The target was ribosomal protein S18 acetylase RimI from Roseobacteraceae.

Target sequence: MQNMATTAHPVRIRRAERGDAPALLRMVAALAEHHGDIATLTPRALERDLFGPSACASALLALNGTDAVGYAVLSSSPRLHSGRRVMEVHHLFVDSAHRGTGVGRRLMAAAVVEARRQDCGELEVGTDAENARAQAIYGSLGFAPRSPRGPRFALSLPAAGTLPEGWI

Starting nanobody, numbered sequentially along the chain: EVQLVESGGGVVQPGRSLRLSCAASGFTFSYYLMSWVRQAPGKGLEWIGDIFSPQFIFYNPSLKSLVTISRDDSTNTLYLQMNSLRAEDTAIYYCAKNNQYNFDLLDLWGKGTLVTVSS

Co-folded model of the target and the binder:
């Protein structure tokens, strides 16, 4: 029937596809550099986690024409004690030339739509404690800050599979 | 049946205001970004804006000061408020549903409502 793809949207948002891997790798590296870090994401890990049969996350891509100018990475998980799902925005990146133009807000709108599609009861996003600008933006979008829970613990799982020396 | 039905169009004098409505049925309205689009005689389609919620409303910059988009998820209704109407606002106004995976794809359309601005 009638299906017209029309608009002059200032920025287009769509789900990332496998062919977008080069743009995603570039932007992940740019985000890491912005935080004074080095991205170690490989094309193989990207395929495994976003596009392969065992994908555990999805990405949204922001486009100005054909140019990728931002992305968001999302995953959902159950909270069995409440019977509700939660979606987390793991990454939200907007190219420096496009910051302050509404791209981040439109990416977040797309994340909310995806959360509703997956029957999530909550959408979460984090930012550094020192990033007052991001905190203010999330507040204006209706996110409420969450109190920290207790301490978190981690066990390193080296590729060799050997437990740390002295472990019981 | 999945459908969108616009209403509220008609003939109005320049400078007046008009509110258009779009009734949605057959899908979970609250899950989707919804758009208004217009087409003036002899012209291409012009995206007016879209809305998911009061915190997520986006407008065509050229029309931002002239229009307000709202929605009521309890009644499955999308609204377009237009103020200070001019002759160039004469157009067929369409309600449309944005695709949930590709936001620039409008995959369900109403039949449109004609607004004529003339003295």
């Amino acid at each position: 029937m009638q299906n017209m793809a029309t608009t002059a949207h200032p920025v287009r948002i769509r789900r990332a596809e496998r062919g977008d891997a080069p743009a995603l790798l570039r932007m992940v590296a740019a985000l890491a550099e912005h935080h004074g870090d080095i991205a170690t994401l490989t094309p193989r890990a990207l395929e495994r986690d976003l596009f392969g049969p065992s994908a555990c996350a999805s990405a949204l891509l922001a486009l100005n024409g054909t140019d990728a100018v931002g992305y968001a990475v999302l995953s959902s998980s159950p909270r069995l004690h409440s019977g509700r799902r939660v979606m987390e925005v793991h990454h939200l990146f907007v190219d420096s030339a496009h910051r302050g133009t509404g791209v981040g807000r439109r990416l977040m709108a797309a994340a909310v739509v995806e959360a509703r599609r997956q029957d999530c009861g909550e959408l979460e996003v984090g930012t550094d404690a020192e990033n007052a600008r991001a905190q203010a933006i999330y507040g204006s979008l209706g996110f409420a800050p969450r109190s920290p829970r207790g301490p978190r613990f981690a066990l390193s799982l080296p590729a060799a599979g050997t437990l740390p020396e002295g472990w019981i | 049946e999945v459908q969108l039905v616009e209403s509220g169009g008609g003939v109005v004098q320049p400078g007046r205001s008009l509110r258009l409505s779009c009734a949605a049925s057959g899908f979970t309205f609250s899950y989707y970004l919804m758009s208004w689009v217009r087409q003036a005689p002899g012209k291409g389609l012009e995206w007016i804006g879209d809305i998911f919620s009061p915190q997520f409303i986006f407008y065509n910059p050229s029309l931002k000061s002239l229009v307000t988009i709202s929605r009521d998820d309890s009644t499955n209704t999308l609204y377009l408020q237009m103020n200070s109407l001019r002759a160039e606002d004469t157009a067929i106004y369409y309600c449309a549903k944005n695709n949930q995976y590709n936001f620039d794809l409008l995959d369900l359309w109403g039949k449109g409502t004609l607004v004529t601005v003339s003295s």

All structures were computed, as was each mutation's effect on binding; nothing was measured.

Variant 1 changed Tyr101 to Arg and Phe103 to Val in the binder's CDR3. Tyr101 had hydrogen-bonded to and rested against target Arg117, while Phe103 had contacted target Ile13, Ala109, Ala110 and Val113. Their backbones had paired with those of target Arg15 and Ile13, respectively. The variant was expected to be a much weaker binder than the starting design, which remained the reference. No reliable pose emerged, and the two mutations could not be judged separately.

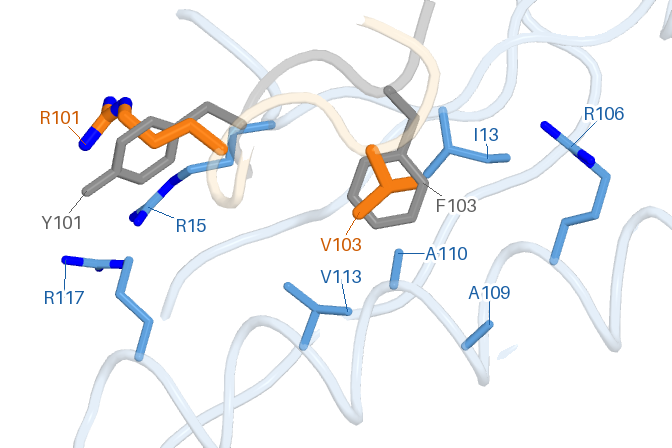
Tyr101 to Arg and Phe103 to Val, with old side chains in gray, new ones in orange, and target residues including Ile13, Arg15, Val113 and Arg117 in blue. Throughout, dashed lines are the polar contacts of just the one model drawn; some don't hold up in repeat predictions, and the text doesn't count them.

Variant 2 combined Tyr101 to Val, Leu106 to Phe and Asp107 to Pro in CDR3. On the target, Tyr101 had engaged Arg15 and Arg117, Leu106 had touched Thr7, and Asp107 had only grazed Asn3. A much weaker binder was expected. With no dependable model of the complex, the cause stayed open, although proline may have restricted the loop's shape.

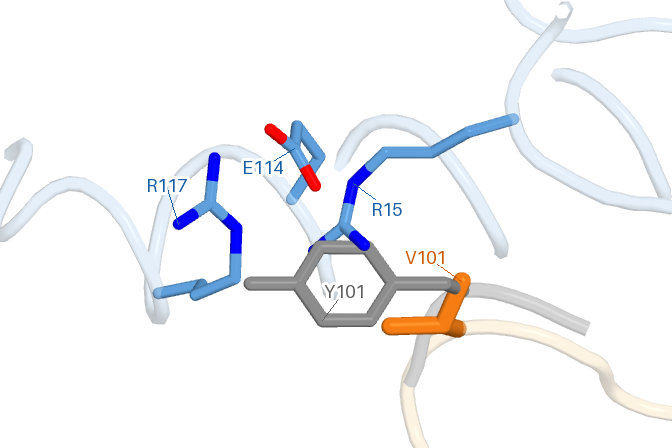
Tyr101 to Val, with target Arg15, Glu114 and Arg117.

Variant 3 carried Phe56 to Trp and Phe58 to Met in CDR2, with Phe103 to Met. Phe56 had lain against target Met108, Ala109, Val112 and Leu141, and Phe58 against target Arg105, Arg106 and Ala109, along the helix that Phe103 also touched. This design was expected to be a far weaker binder and could not be placed with confidence. Reshaping three hydrophobic side chains at once may have spoiled the fit to that helix.

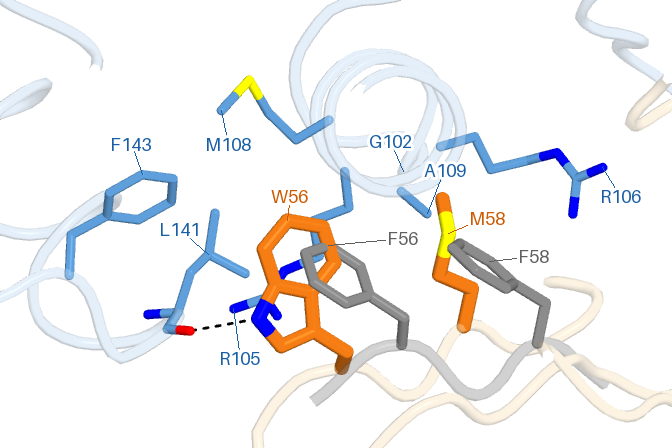
Phe56 to Trp and Phe58 to Met, with target Arg105, Arg106, Met108, Ala109 and Leu141.

Variant 4 changed only Tyr101 to Ala, at the position facing target Arg15 and Arg117. It was expected to be a much weaker binder than the reference. There was no trustworthy pose to inspect, but alanine can still form backbone hydrogen bonds, so the loss probably came from removing the tyrosine side chain that lay against Arg117.

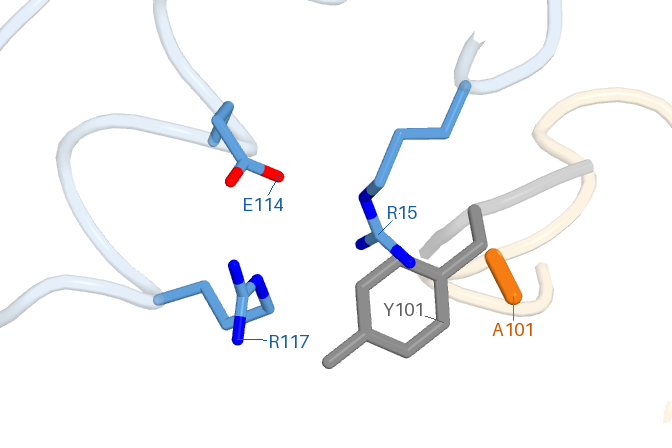
Tyr101 to Ala beside target Arg15, Glu114 and Arg117.

Variant 5 paired Phe58 to Asp with Gln100 to Gly in CDR3. Phe58 had covered target Arg105, Arg106 and Ala109, and Gln100 had leaned on target Arg117. The expectation was a far weaker binder, and its position on the target was uncertain. A negative charge near the arginines may have been a poor exchange for the ring's packing, or glycine may have loosened CDR3.

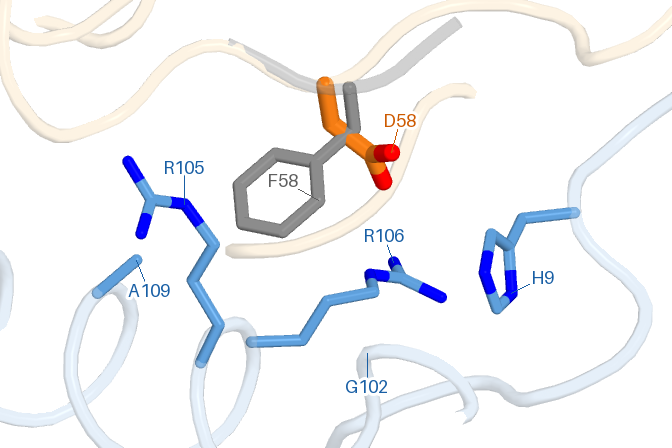
Phe58 to Asp, with target Arg105, Arg106 and Ala109.

Variant 6 introduced Phe56 to Tyr, Asn102 to Arg and Leu105 to Tyr. Phe56 had occupied the hydrophobic patch around target Met108 and Leu141; in CDR3, Asn102 had touched target Arg14 and Leu105 had brushed target Asn3. It was expected to be a much weaker binder, and no convincing complex was obtained. A hydroxyl in a nonpolar patch and repulsion between arginines were both possible causes.

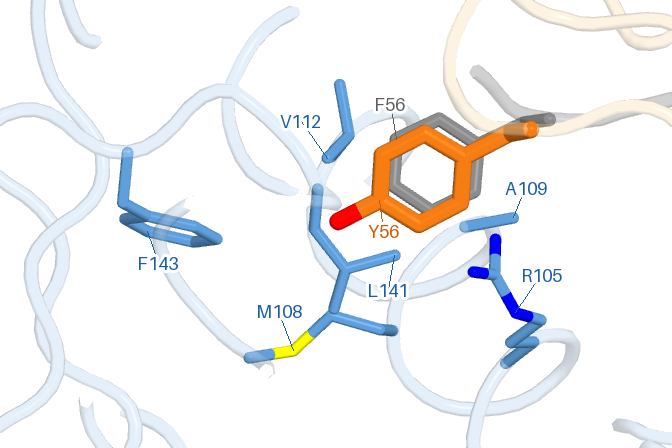
Phe56 to Tyr among target Met108, Ala109, Val112 and Leu141.

Variant 7 changed Phe103 to Gln, Leu105 to Glu and Leu106 to His. Phe103 had bridged the target's strand at Ile13 and its helix around Ala110, while the leucines had sat by target Asn3 and Thr7. A far weaker binder was expected, with no settled pose. Polar side chains may have suited these sites poorly, though no single mutation could be blamed.

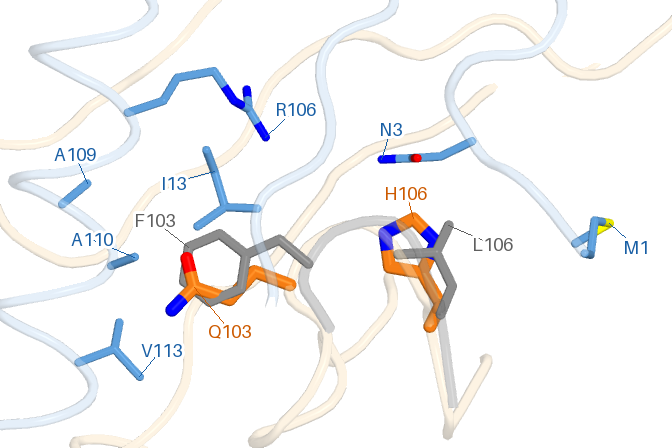
Phe103 to Gln and Leu106 to His, with target Asn3, Ile13, Ala110 and Val113.

Variant 8 changed Leu33 to Tyr in CDR1, where the leucine had made only marginal contact with target Arg106. The result was expected to be a much weaker binder. No reliable pose was found, and the leucine's sparse contact did not explain so large an effect.

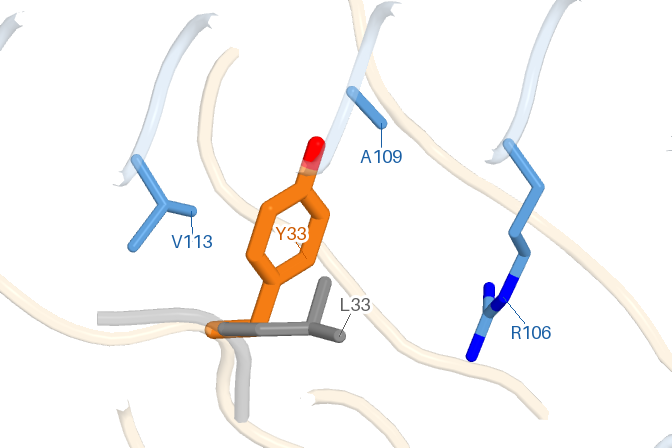
Leu33 to Tyr near target Arg106, Ala109 and Val113.

Variant 9 changed the binder's Leu106 to Tyr, where the leucine had rested on target Thr7. This was expected to be a far weaker binder, leaving the starting design as the reference. The complex could not be modelled confidently. A ring may fit badly here, which would agree with the Phe and His variants, although those carried other mutations.

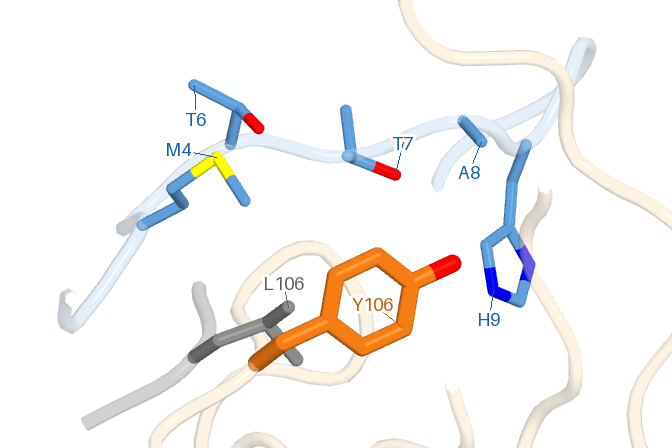
Leu106 to Tyr, with target Met4, Thr7 and His9.

Variant 10 changed Ser30 to Glu and Tyr31 to Asp in CDR1. Tyr31 had lain against target Arg116, which Ser30 had scarcely reached. The variant was expected to be a much stronger binder and became the reference. Asp31 kept the packing and added a salt bridge to Arg116, and the backbone of Glu30 hydrogen-bonded to the same arginine. Elsewhere in the binder, Phe52 gained contact with target Arg116, Phe56 and the Ile57 backbone engaged target Arg105, and Asp104 lost its salt bridge to target Arg12. Placing negative charge beside Arg116 probably helped, but the credit belonged to the pair.

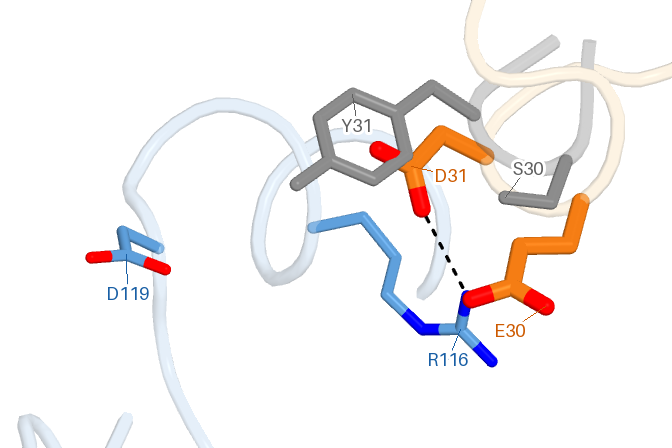
Ser30 to Glu and Tyr31 to Asp, with target Arg116 and Asp119.

Variant 11 changed Phe103 to Leu. In the reference, the ring had touched target Ile13, Arg106, Ala109, Ala110 and Val113. A stronger binder was expected, and the mutation was carried forward. Leu103 retained the backbone hydrogen bond with Ile13 and all the packing except that with Ala109. The contacts alone did not explain the gain; leucine may have fitted more comfortably between strand and helix. Val, Met and Gln had appeared here only alongside other mutations, so they offered no clean comparison.

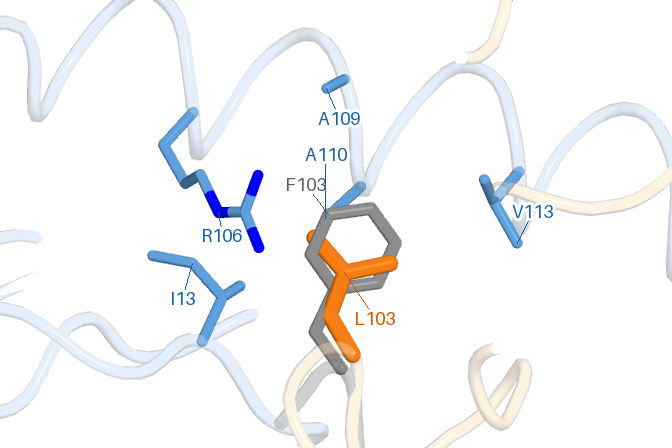
Phe103 to Leu among target Ile13, Arg106, Ala109, Ala110 and Val113.

Variant 12 combined Asp50 to Pro and Phe56 to Tyr in CDR2. Asp50 had formed a salt bridge with target Arg106, and Phe56 had contacted target Met108, Ala109, Val112 and Leu141. It was expected to be a much weaker binder and yielded no dependable pose. Proline removed the charge and may have distorted the backbone, while Tyr56, shared with variant 6, was again a suspect.

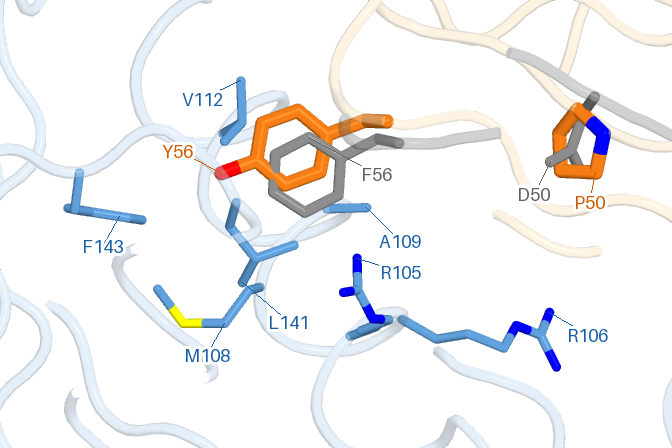
Asp50 to Pro and Phe56 to Tyr, with target Arg106, Met108, Val112 and Leu141.

Variant 13 changed Asp31 to Tyr, where the aspartate had both packed against target Arg116 and paired with its charge. This design was expected to be a weaker binder and was set aside. Tyr31 still touched Arg116 but made no salt bridge, and binder Gln100 lost contact with target Val113. This suggested that the charge pair had contributed to the gain in variant 10.

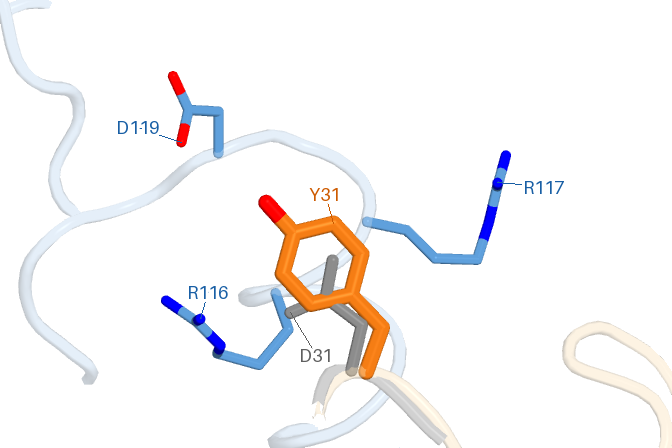
Asp31 to Tyr beside target Arg116, Arg117 and Asp119.

Variant 14 combined Asp31 to Tyr with Phe52 to Leu in CDR2 and Asp104 to Gly in CDR3. Asp31 had paired with target Arg116, and Phe52 had touched target Val112, Val113 and Arg116. Asp104 had contacted target Thr7 and Arg12, with a hydrogen bond to the Ile13 backbone and a salt bridge to Arg106. The combination was expected to be a stronger binder and became the reference.

Tyr31 lay against Arg116 without a salt bridge, and Leu52 covered target Ala109, Val112 and Val113. Gly104 made only glancing contacts. Binder Trp47 lost contact with target Thr7, and Tyr101 lost its packing and backbone hydrogen bond with target Arg15. Since Asp31 to Tyr alone had been unfavorable, the gain presumably came from Leu52, Gly104 or both. Leucine may have matched the helix's nonpolar face better, or glycine may have let CDR3 relax.

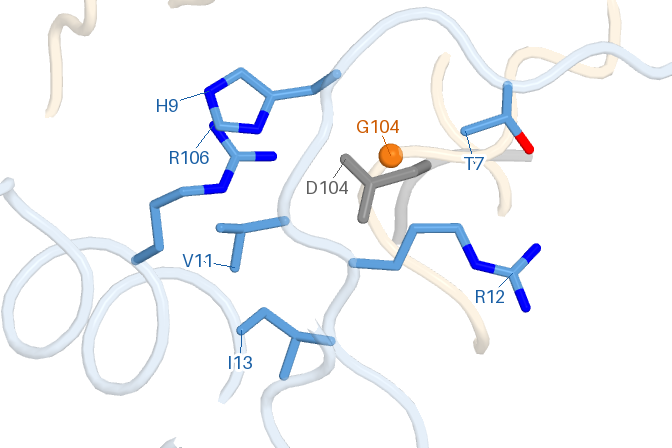
Asp104 to Gly, with target Thr7, Arg12, Ile13 and Arg106.

Variant 15 changed Phe58 to Pro, replacing the ring that had rested on target Arg105, Arg106 and Ala109. A much weaker binder was expected, and the reference stood. No credible pose emerged. As in the variant containing Asp58, lost aromatic packing was a plausible cause, and proline may also have disturbed the backbone.

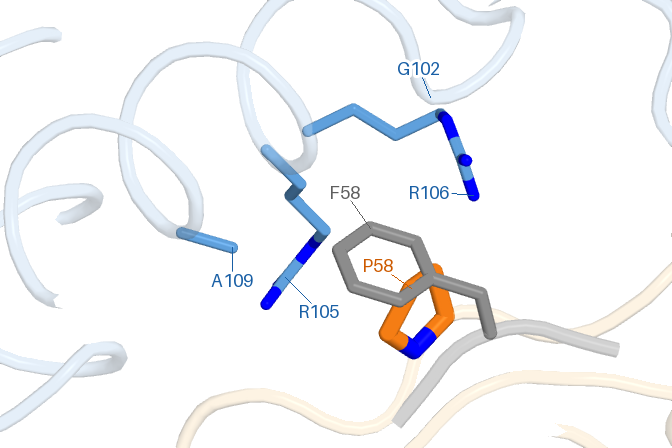
Phe58 to Pro, with target Gly102, Arg105, Arg106 and Ala109.

Variant 16 changed Leu33 to Thr, at the CDR1 position that had just reached target Arg106. It was expected to be a far weaker binder and was not kept. Thr33 only grazed target Val113, and binder Trp47 gained contact with Arg106, neither of which explained the loss. Because both the larger Tyr and the smaller Thr fared badly, leucine may have supported the surrounding binding loops.

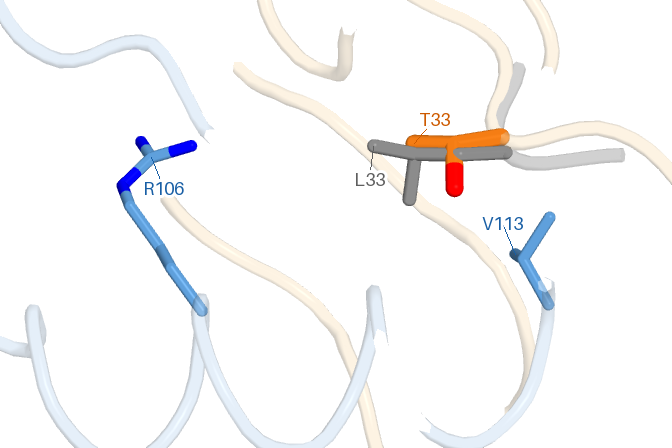
Leu33 to Thr near target Arg106 and Val113.

Variant 14 ranked best overall and was expected to be a much stronger binder than the start, with a confidently modelled interface. It carried Ser30 to Glu, Phe52 to Leu, Phe103 to Leu and Asp104 to Gly.

Final sequence: EVQLVESGGGVVQPGRSLRLSCAASGFTFEYYLMSWVRQAPGKGLEWIGDILSPQFIFYNPSLKSLVTISRDDSTNTLYLQMNSLRAEDTAIYYCAKNNQYNLGLLDLWGKGTLVTVSS

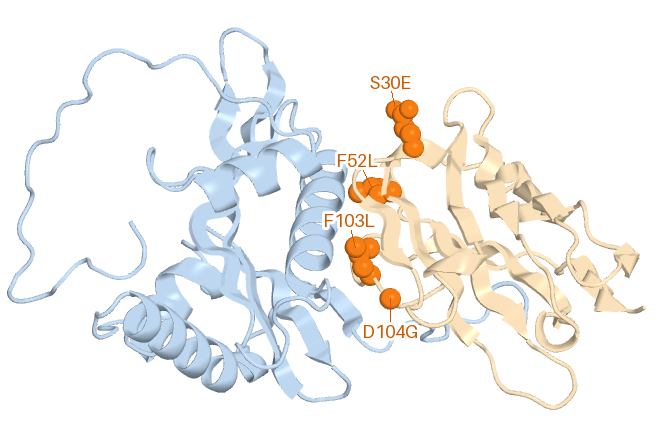
The final complex, with the target in pale blue, the binder in pale orange and side chains that differ from the start as orange spheres.

The predictions favored hydrophobic coverage of the target helix from Arg105 to Val113, together with nearby Ile13 and Leu141. The binder supplied this through aromatic Phe56 and Phe58 and aliphatic Leu52 and Leu103, with the Leu103 backbone also pairing with target Ile13. Leucine outranked phenylalanine on its own at 103, but at 52 only in a combination that included Gly104. Around this core, the favored designs engaged the target's arginines: Arg106 with acidic Asp50, Arg117 with aromatic Tyr101, and Arg116 with binder position 31. Aspartate beat tyrosine there in the direct comparison, although the best design carried Tyr31 beside Glu30.

Among single binder mutations, the predictions disfavored Tyr or Thr in place of Leu33, Pro at 58, Ala at 101 and Tyr at 106. Pro at 50, Tyr or Trp at 56, Asp at 58, and Val, Met or Gln at 103 appeared only in poorly ranked combinations, so the case for avoiding each was less certain.